# Fitting a minibinder to a bacterial TfoX N-terminal domain-containing protein

A surface that mixes nonpolar side chains, positive charges and exposed backbone asks several things of a partner at once, since any polar group stripped of water needs compensation. This site on a bacterial TfoX N-terminal domain-containing protein is such a surface: methionine, leucine and aromatic residues lie beside lysines, arginine and glycine-rich loops.

Target sequence: MTDPYASVKAHFEDVEGVIVNAGRGAQGLKVGKKMFAMFYKGDLLLTLPEARVEALIAAGRGLPFDPGTGKVMKNRVLIPASKKRTWIKLCEEAAEAAG

Starting minibinder, 92 residues: SIPDLDRMRPYEIREKLVEYDDGRRAFARMEVFPAGRDTVYVRATAYLPDGSETVTVDEMPREDVDAHFDLIVDGLLDDPDNNARVVAERRR

The predicted pose of the binder on its target:
Amino acid sequence: MTDPYASVKAHFEDVEGVIVNAGRGAQGLKVGKKMFAMFYKGDLLLTLPEARVEALIAAGRGLPFDPGTGKVMKNRVLIPASKKRTWIKLCEEAAEAAG
Amino acid sequence: SIPDLDRMRPYEIREKLVEYDDGRRAFARMEVFPAGRDTVYVRATAYLPDGSETVTVDEMPREDVDAHFDLIVDGLLDDPDNNARVVAERRR
């Protein structure tokens, strides 16, 4: 099975201030200790400001995310693999918001 | 497909108790069960302050368990009216 995140990882490998694959457990992208993008079951889970999360969902570009609590998280949005062409730009946006 | 986890025995259980500034509490438990060579089944239970309970089951790579539980706990800590904190934890 090919790695659906290969292009994202390659793009950020040499980006100053971004850490690719930040240790034990979840794979993703970090600025400092903040994981702003998590590689989640073949999709991309982003941490963004609440207003931006709402805008992406309203535009049909992302899905609301509930980790299993019965409550949708306000600062998380799931970008499905069917929209992977948007991943790098959205990760850049999330990195900027984290930094 | 995920088997009936009630007929299995978890080999690890993680729990965190969350308390809000208004004294309300929430609780997360995650039970980890054998699955494939490098995957596990997980059963996650969230108890909300209003008495409701959400149970989810999933199969995931073993290395994803930490982050999955952390996301559930982060979801409990996300309260619009109160600061929240983890006040107890257990891993057995």

At the outset, the binder's helix sets Leu71 against the target's nonpolar residues, while its third and fourth strands meet the target loop around Thr69. Binder Asp58 and Asp74 form salt bridges with target Lys41 and Arg76, respectively.

All structures and outcomes here are computed rather than measured, with each effect inferred by comparing predicted interfaces. Every mutation is in the binder, and each variant is judged against its parent, the best design up to that point.

## Ala46Tyr

Ala46, in the third strand, rests against target Thr69. With tyrosine in its place, the variant ranks lower and is set aside. No reliable binding arrangement is predicted, which suggests that an aromatic ring fits poorly where a methyl group meets the loop.

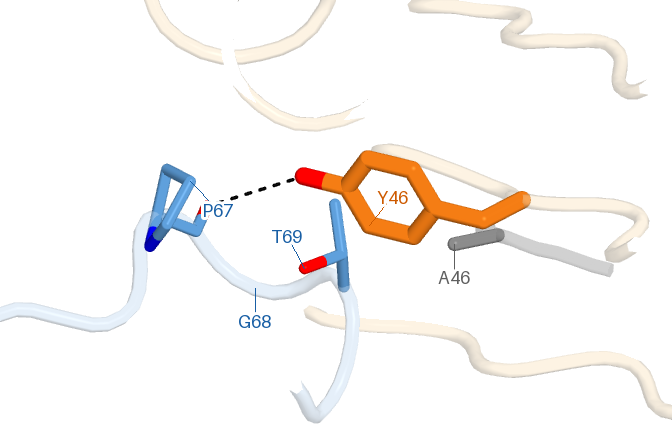
Ala46Tyr, with the old side chain in gray, the new one in orange, and target Pro67, Gly68 and Thr69 in blue. Only one of the repeated predictions is pictured each time, with dashes for its possible hydrogen bonds; the text counts only contacts that most of the models share.

## Asp58Gly and Glu63Ala

Two carboxylates are removed: Asp58 in the fourth strand, which pairs with target Lys41, and Glu63 in the helix, which grazes target Gly25 and Ala26. The variant ranks far lower and cannot be placed on the target with confidence. Loss of the salt bridge is a plausible cause, and glycine may also loosen the strand, but the two mutations cannot be judged separately.

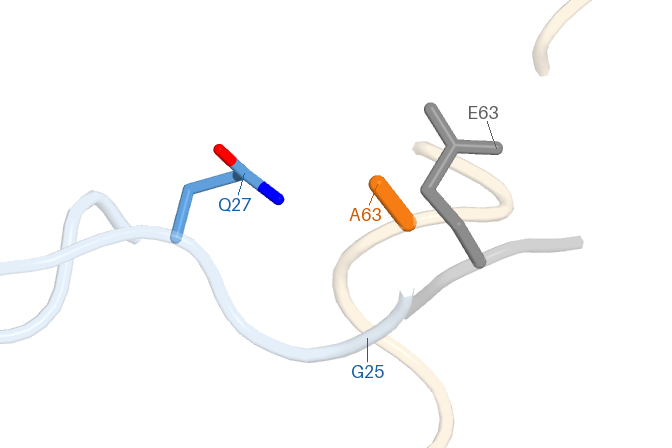
Glu63Ala beside target Gly25 and Gln27.

## Asp58Trp

Here Asp58, the partner of target Lys41, changes alone. Tryptophan ranks far lower than the parent, and the geometry of the complex becomes uncertain. An indole cannot form the salt bridge, so the missing charge probably matters, although the added bulk could contribute too.

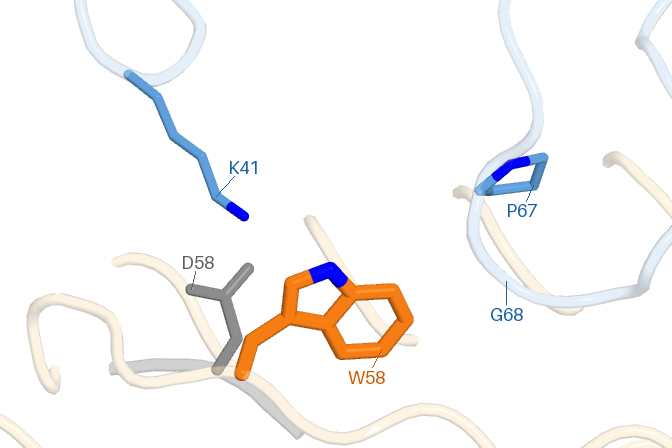
Asp58Trp with target Lys41, Pro67 and Gly68.

## Leu48Glu, Thr54Val and Asp58Glu

Among these strand residues, Leu48 brushes target Thr69, Thr54 packs against it, and Asp58 pairs with target Lys41. The combination ranks lower, leaving the starting design as parent.

Glu58 preserves the salt bridge, Val54 meets target Thr69 and Gly70, and Glu48 only skims target Thr69 and Lys71. Binder Asp66 also gains contact with target Gly25. These contacts offer no clear explanation for the decline.

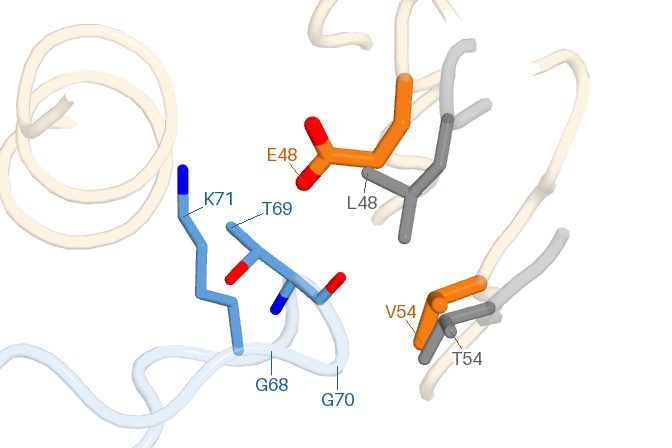
Thr54Val and Leu48Glu along the target loop from Gly68 to Lys71.

## Tyr20His

Tyr20 lies in the first strand and makes only marginal contact with target Lys71. Histidine here ranks lower, with no dependable placement of the binder. So faint a contact hardly accounts for this; the tyrosine may instead support the binder's own fold.

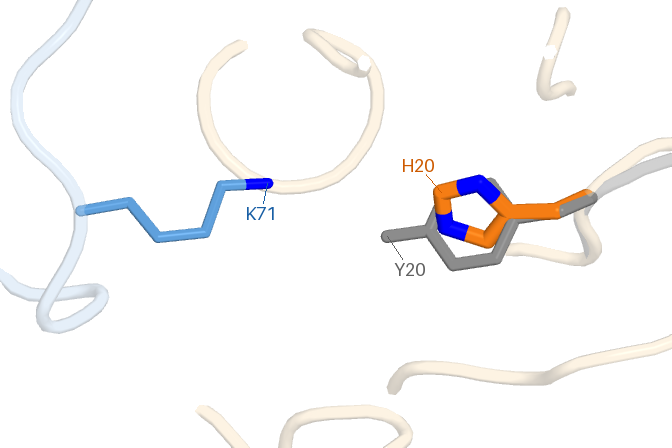
Tyr20His near target Lys71, with the variant superimposed on the parent's pose.

## Thr54Asn

Thr54, in the fourth strand, leans on target Thr69. The asparagine variant ranks higher and becomes the parent. Asn54 packs against target Thr69 and Gly70 and forms a hydrogen bond to the Thr69 backbone. A glycine-rich loop offers few side chains to grip but leaves its peptide groups accessible, so an amide that can both donate and accept hydrogen bonds is likely a good match.

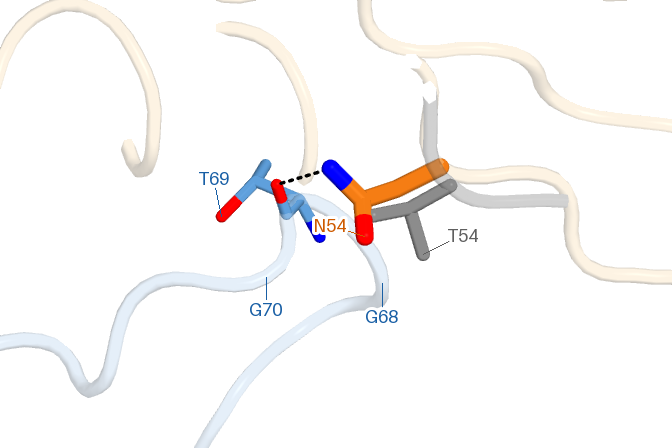
Thr54Asn beside target Gly68, Thr69 and Gly70.

## Gly75Glu

Gly75, late in the helix, makes a backbone hydrogen bond to target Lys71. Introducing glutamate gives a variant that ranks lower. The binder docks differently, with Glu75 against target Gly25, Ala26 and Met38. The original arrangement may lack room for a side chain at this position.

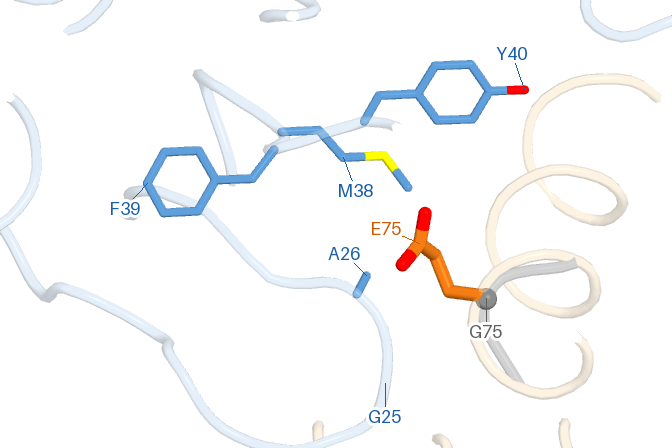
Gly75Glu near target Gly25, Ala26 and Met38, with the parent binder superimposed on the new pose.

## Gly75Phe

The same glycine, with its backbone bond to target Lys71, now becomes phenylalanine. This variant ranks far lower, and no convincing complex emerges. Since a charged and an aromatic replacement both disturb the arrangement, size is the likely common difficulty. Gly75 stays.

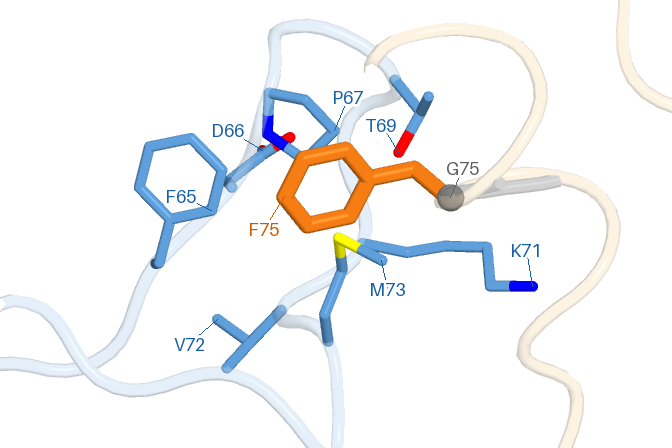
Gly75Phe, overlaid on the parent's pose, among target residues including Phe65, Pro67, Lys71 and Met73.

## Asn54Ile

Isoleucine replaces the asparagine that touches target Thr69 and Gly70 and bonds to the Thr69 backbone. The result ranks lower. Ile54 still meets that threonine, but its side chain cannot form a hydrogen bond. Binder Thr56 also loses contact with target Gly68, and binder Gly75 its bond to target Lys71. Nonpolar packing seems a poor substitute for the amide.

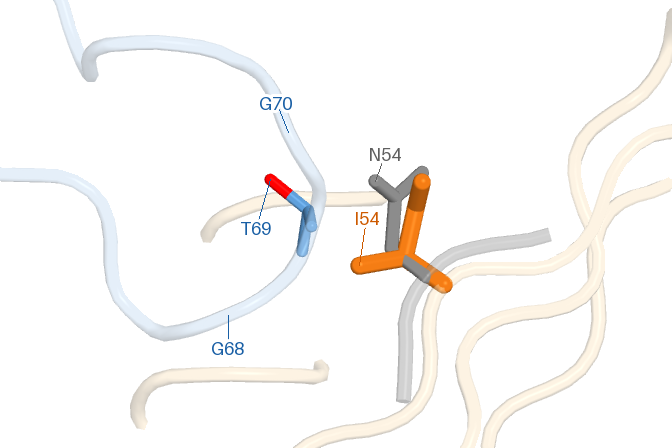
Asn54Ile with target Gly68, Thr69 and Gly70.

## Asp78Leu

Asp78, in the loop after the helix, has a backbone hydrogen bond to target Lys71 and also bonds to the backbone of target Lys74. Leucine ranks lower and is not retained. It packs against target Met73 and Asn75, and binder Leu71 also reaches that methionine, but the links from binder Thr56 and Gly75 to the target loop disappear. The added packing apparently fails to repay the lost hydrogen bonds.

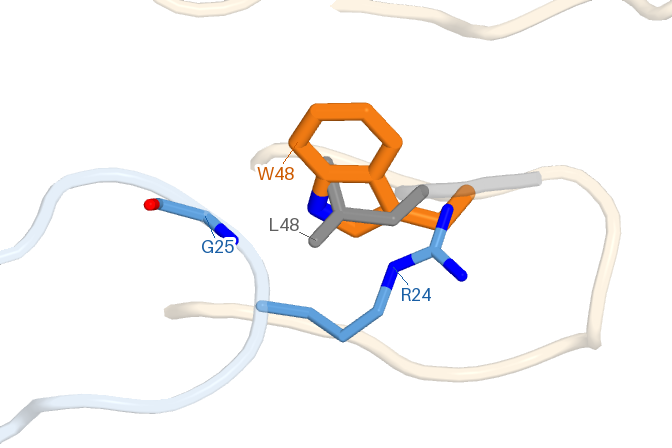
Asp78Leu beside target Val72, Met73, Lys74 and Asn75.

## Leu48Trp and Asp74Ala

Leu48 lightly touches target Thr69 from the third strand, while Asp74 pairs with target Arg76 from the helix. Changed together, they give a design that ranks lower. The binder shifts to another pose, with Trp48 on target Arg24 and Gly25 and Ala74 lacking a steady partner. Either the lost salt bridge or the large new ring could drive the move.

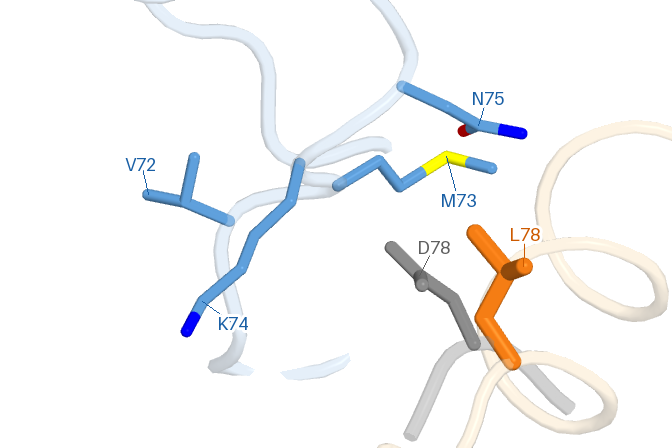
Leu48Trp near target Arg24 and Gly25, with the parent binder overlaid on the new pose.

## Ser1Gln, Ala46Val and Asn54Arg

Ser1, at the amino terminus, has no lasting contact with the target. Ala46 and Asn54 both meet target Thr69, the asparagine also bonding to its backbone and touching target Gly70. This triple variant ranks lower.

Gln1 remains unengaged, Val46 just grazes target Gly68, and Arg54 touches target Gly70 without the hydrogen bond. Binder Thr56 and Gly75 lose their loop contacts as well. The larger strand residues may displace the loop, though neither can be singled out.

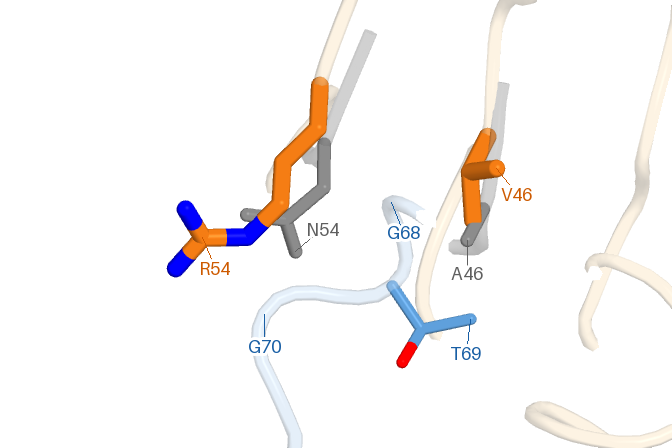
Asn54Arg and Ala46Val with target Gly68, Thr69 and Gly70.

## Asp64Asn and His68Arg

Both helix residues make only glancing contacts, Asp64 with target Gly25 and His68 with target Pro67. The pair ranks higher and joins Asn54 in the parent.

Arg68 donates a hydrogen bond to the backbone of target Pro67, while Asn64 merely skims target Gly25 and Gln27. Binder Thr56, Ile72 and Gly75 lose their respective contacts with target Gly68, Pro67 and Lys71. The new bond may outweigh those losses, but its effect is not separated from that of neutralizing position 64.

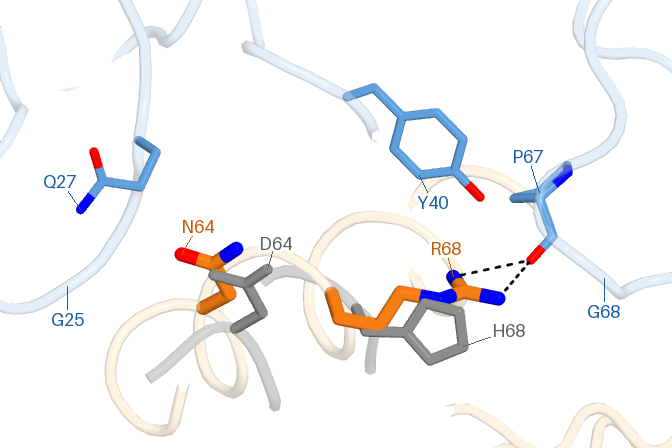
His68Arg and Asp64Asn with target Gly25, Gln27, Tyr40, Pro67 and Gly68.

## Ala46Lys

Lysine replaces the small Ala46 side chain that abuts target Thr69. Against the new parent, the variant ranks far lower, and its placement is unresolved. A long, charged chain is probably hard to accommodate or keep hydrated so close to the loop.

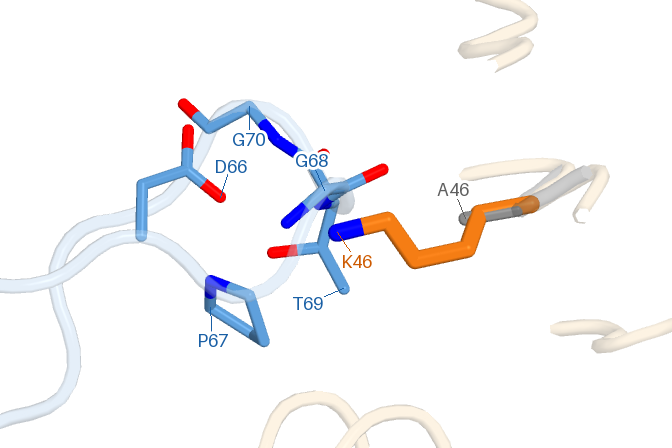
Ala46Lys, superimposed on the parent's pose, beside the target loop from Asp66 to Gly70.

## Ala46Asn

Asparagine, shorter than lysine and neutral, takes the same position against target Thr69. It too ranks far lower, without a well-defined complex. Aromatic, charged and neutral polar replacements all fare worse than alanine, which points to a tight space suited to a methyl group. The parent keeps Ala46.

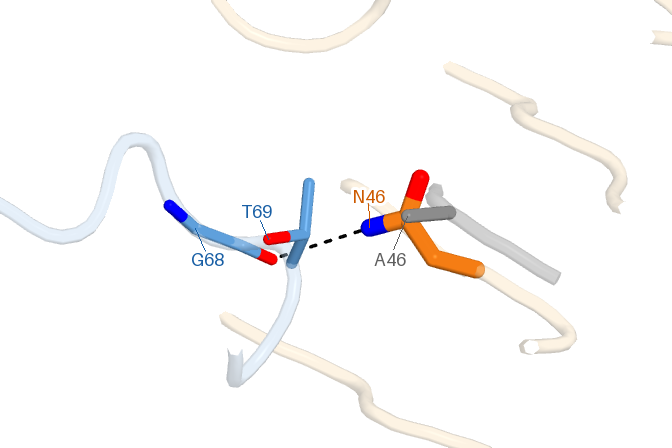
Ala46Asn next to target Gly68 and Thr69.

## Leu71Val

Leu71 projects from the helix onto target Met38, Tyr40, Leu45, Phe65 and Pro67. Shortened to valine, it yields a variant that ranks higher and is carried forward.

Val71 keeps these partners except Leu45. Binder Asn54 moves its hydrogen bond from the backbone of target Thr69 to that of Gly68, against which it also packs. Binder Asn64 meets target Lys41, while binder Asp78 releases target Lys74. The smaller side chain may let the binder settle differently while still covering the nonpolar patch.

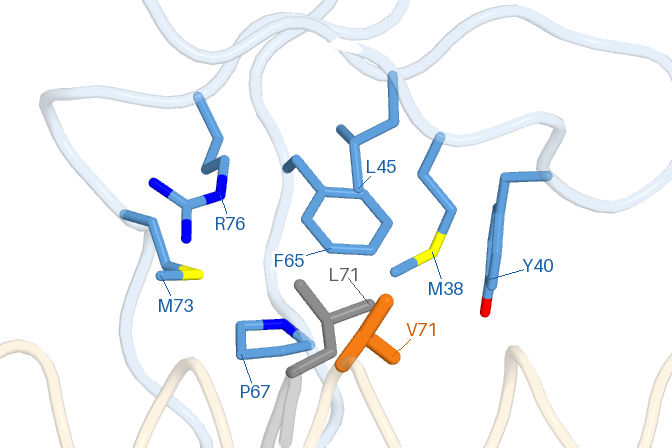
Leu71Val among target residues including Met38, Tyr40, Leu45, Phe65 and Pro67.

## Met60Glu, Pro61Arg and Asn64Asp

In the fourth strand, Met60 brushes target Lys41 and Pro61 has no consistent target contact. Asn64, which lies against the same lysine, reverts to aspartate. The variant ranks higher, and all three mutations are kept.

Glu60 forms a salt bridge with target Lys41, Asp64 stays against it, and Arg61 lightly touches target Lys41 and Gly42. Binder Asn54 shifts its packing from target Gly68 to Gly70. Binder Arg68 loses its bond to target Pro67 and sits near Lys41, a potentially repulsive pairing. Extra negative charge around that lysine plausibly explains the gain, although removing a proline from the strand could also help.

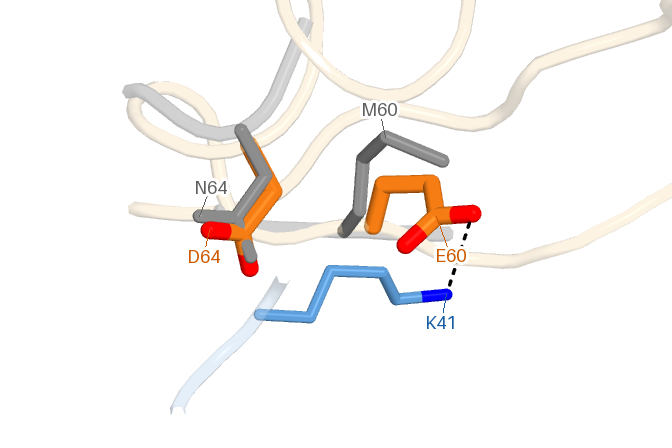
Asn64Asp and Met60Glu around target Lys41.

## The design with Thr54Asn, Met60Glu, Pro61Arg, His68Arg and Leu71Val

This last variant is the best overall. It ranks far higher than the starting design, and its interface is predicted with confidence.

Final sequence: SIPDLDRMRPYEIREKLVEYDDGRRAFARMEVFPAGRDTVYVRATAYLPDGSENVTVDEERREDVDARFDVIVDGLLDDPDNNARVVAERRR

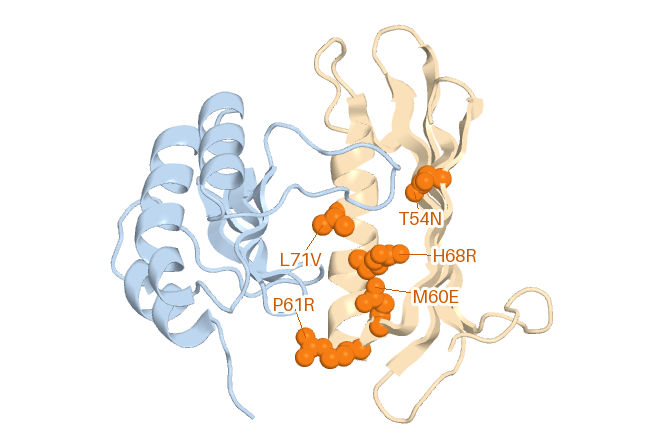
The final complex, with the target in pale blue, the binder in pale orange, and side chains that differ from the start as orange spheres.

## What the target asks of a binder

The predictions favor a compact nonpolar residue at binder position 71, valine over leucine, against target Met38, Tyr40, Phe65 and Pro67. Nearby, binder Ala67 meets target Tyr40, binder Asp66 touches target Gly25, and binder Asp70 bonds to the backbone of target Ala26.

At the target's Gly68 to Gly70 loop, they favor close packing with a polar partner for the backbone. Binder Ala46 and Leu76 supply packing, and Asn54 supplies the hydrogen bond. Around target Lys41, acidic residues appear preferred: binder Asp58 provides the salt bridge at first, and Glu60 does so in the final design, with Asp64 alongside. The individual value of binder Arg61 and Arg68 remains unknown.

The models disfavor larger side chains at binder positions 46 and 75, and hydrophobic replacements for Asn54, Asp58 or Asp78. On this surface, added bulk is expected to serve less well than a close fit with well-placed polar groups.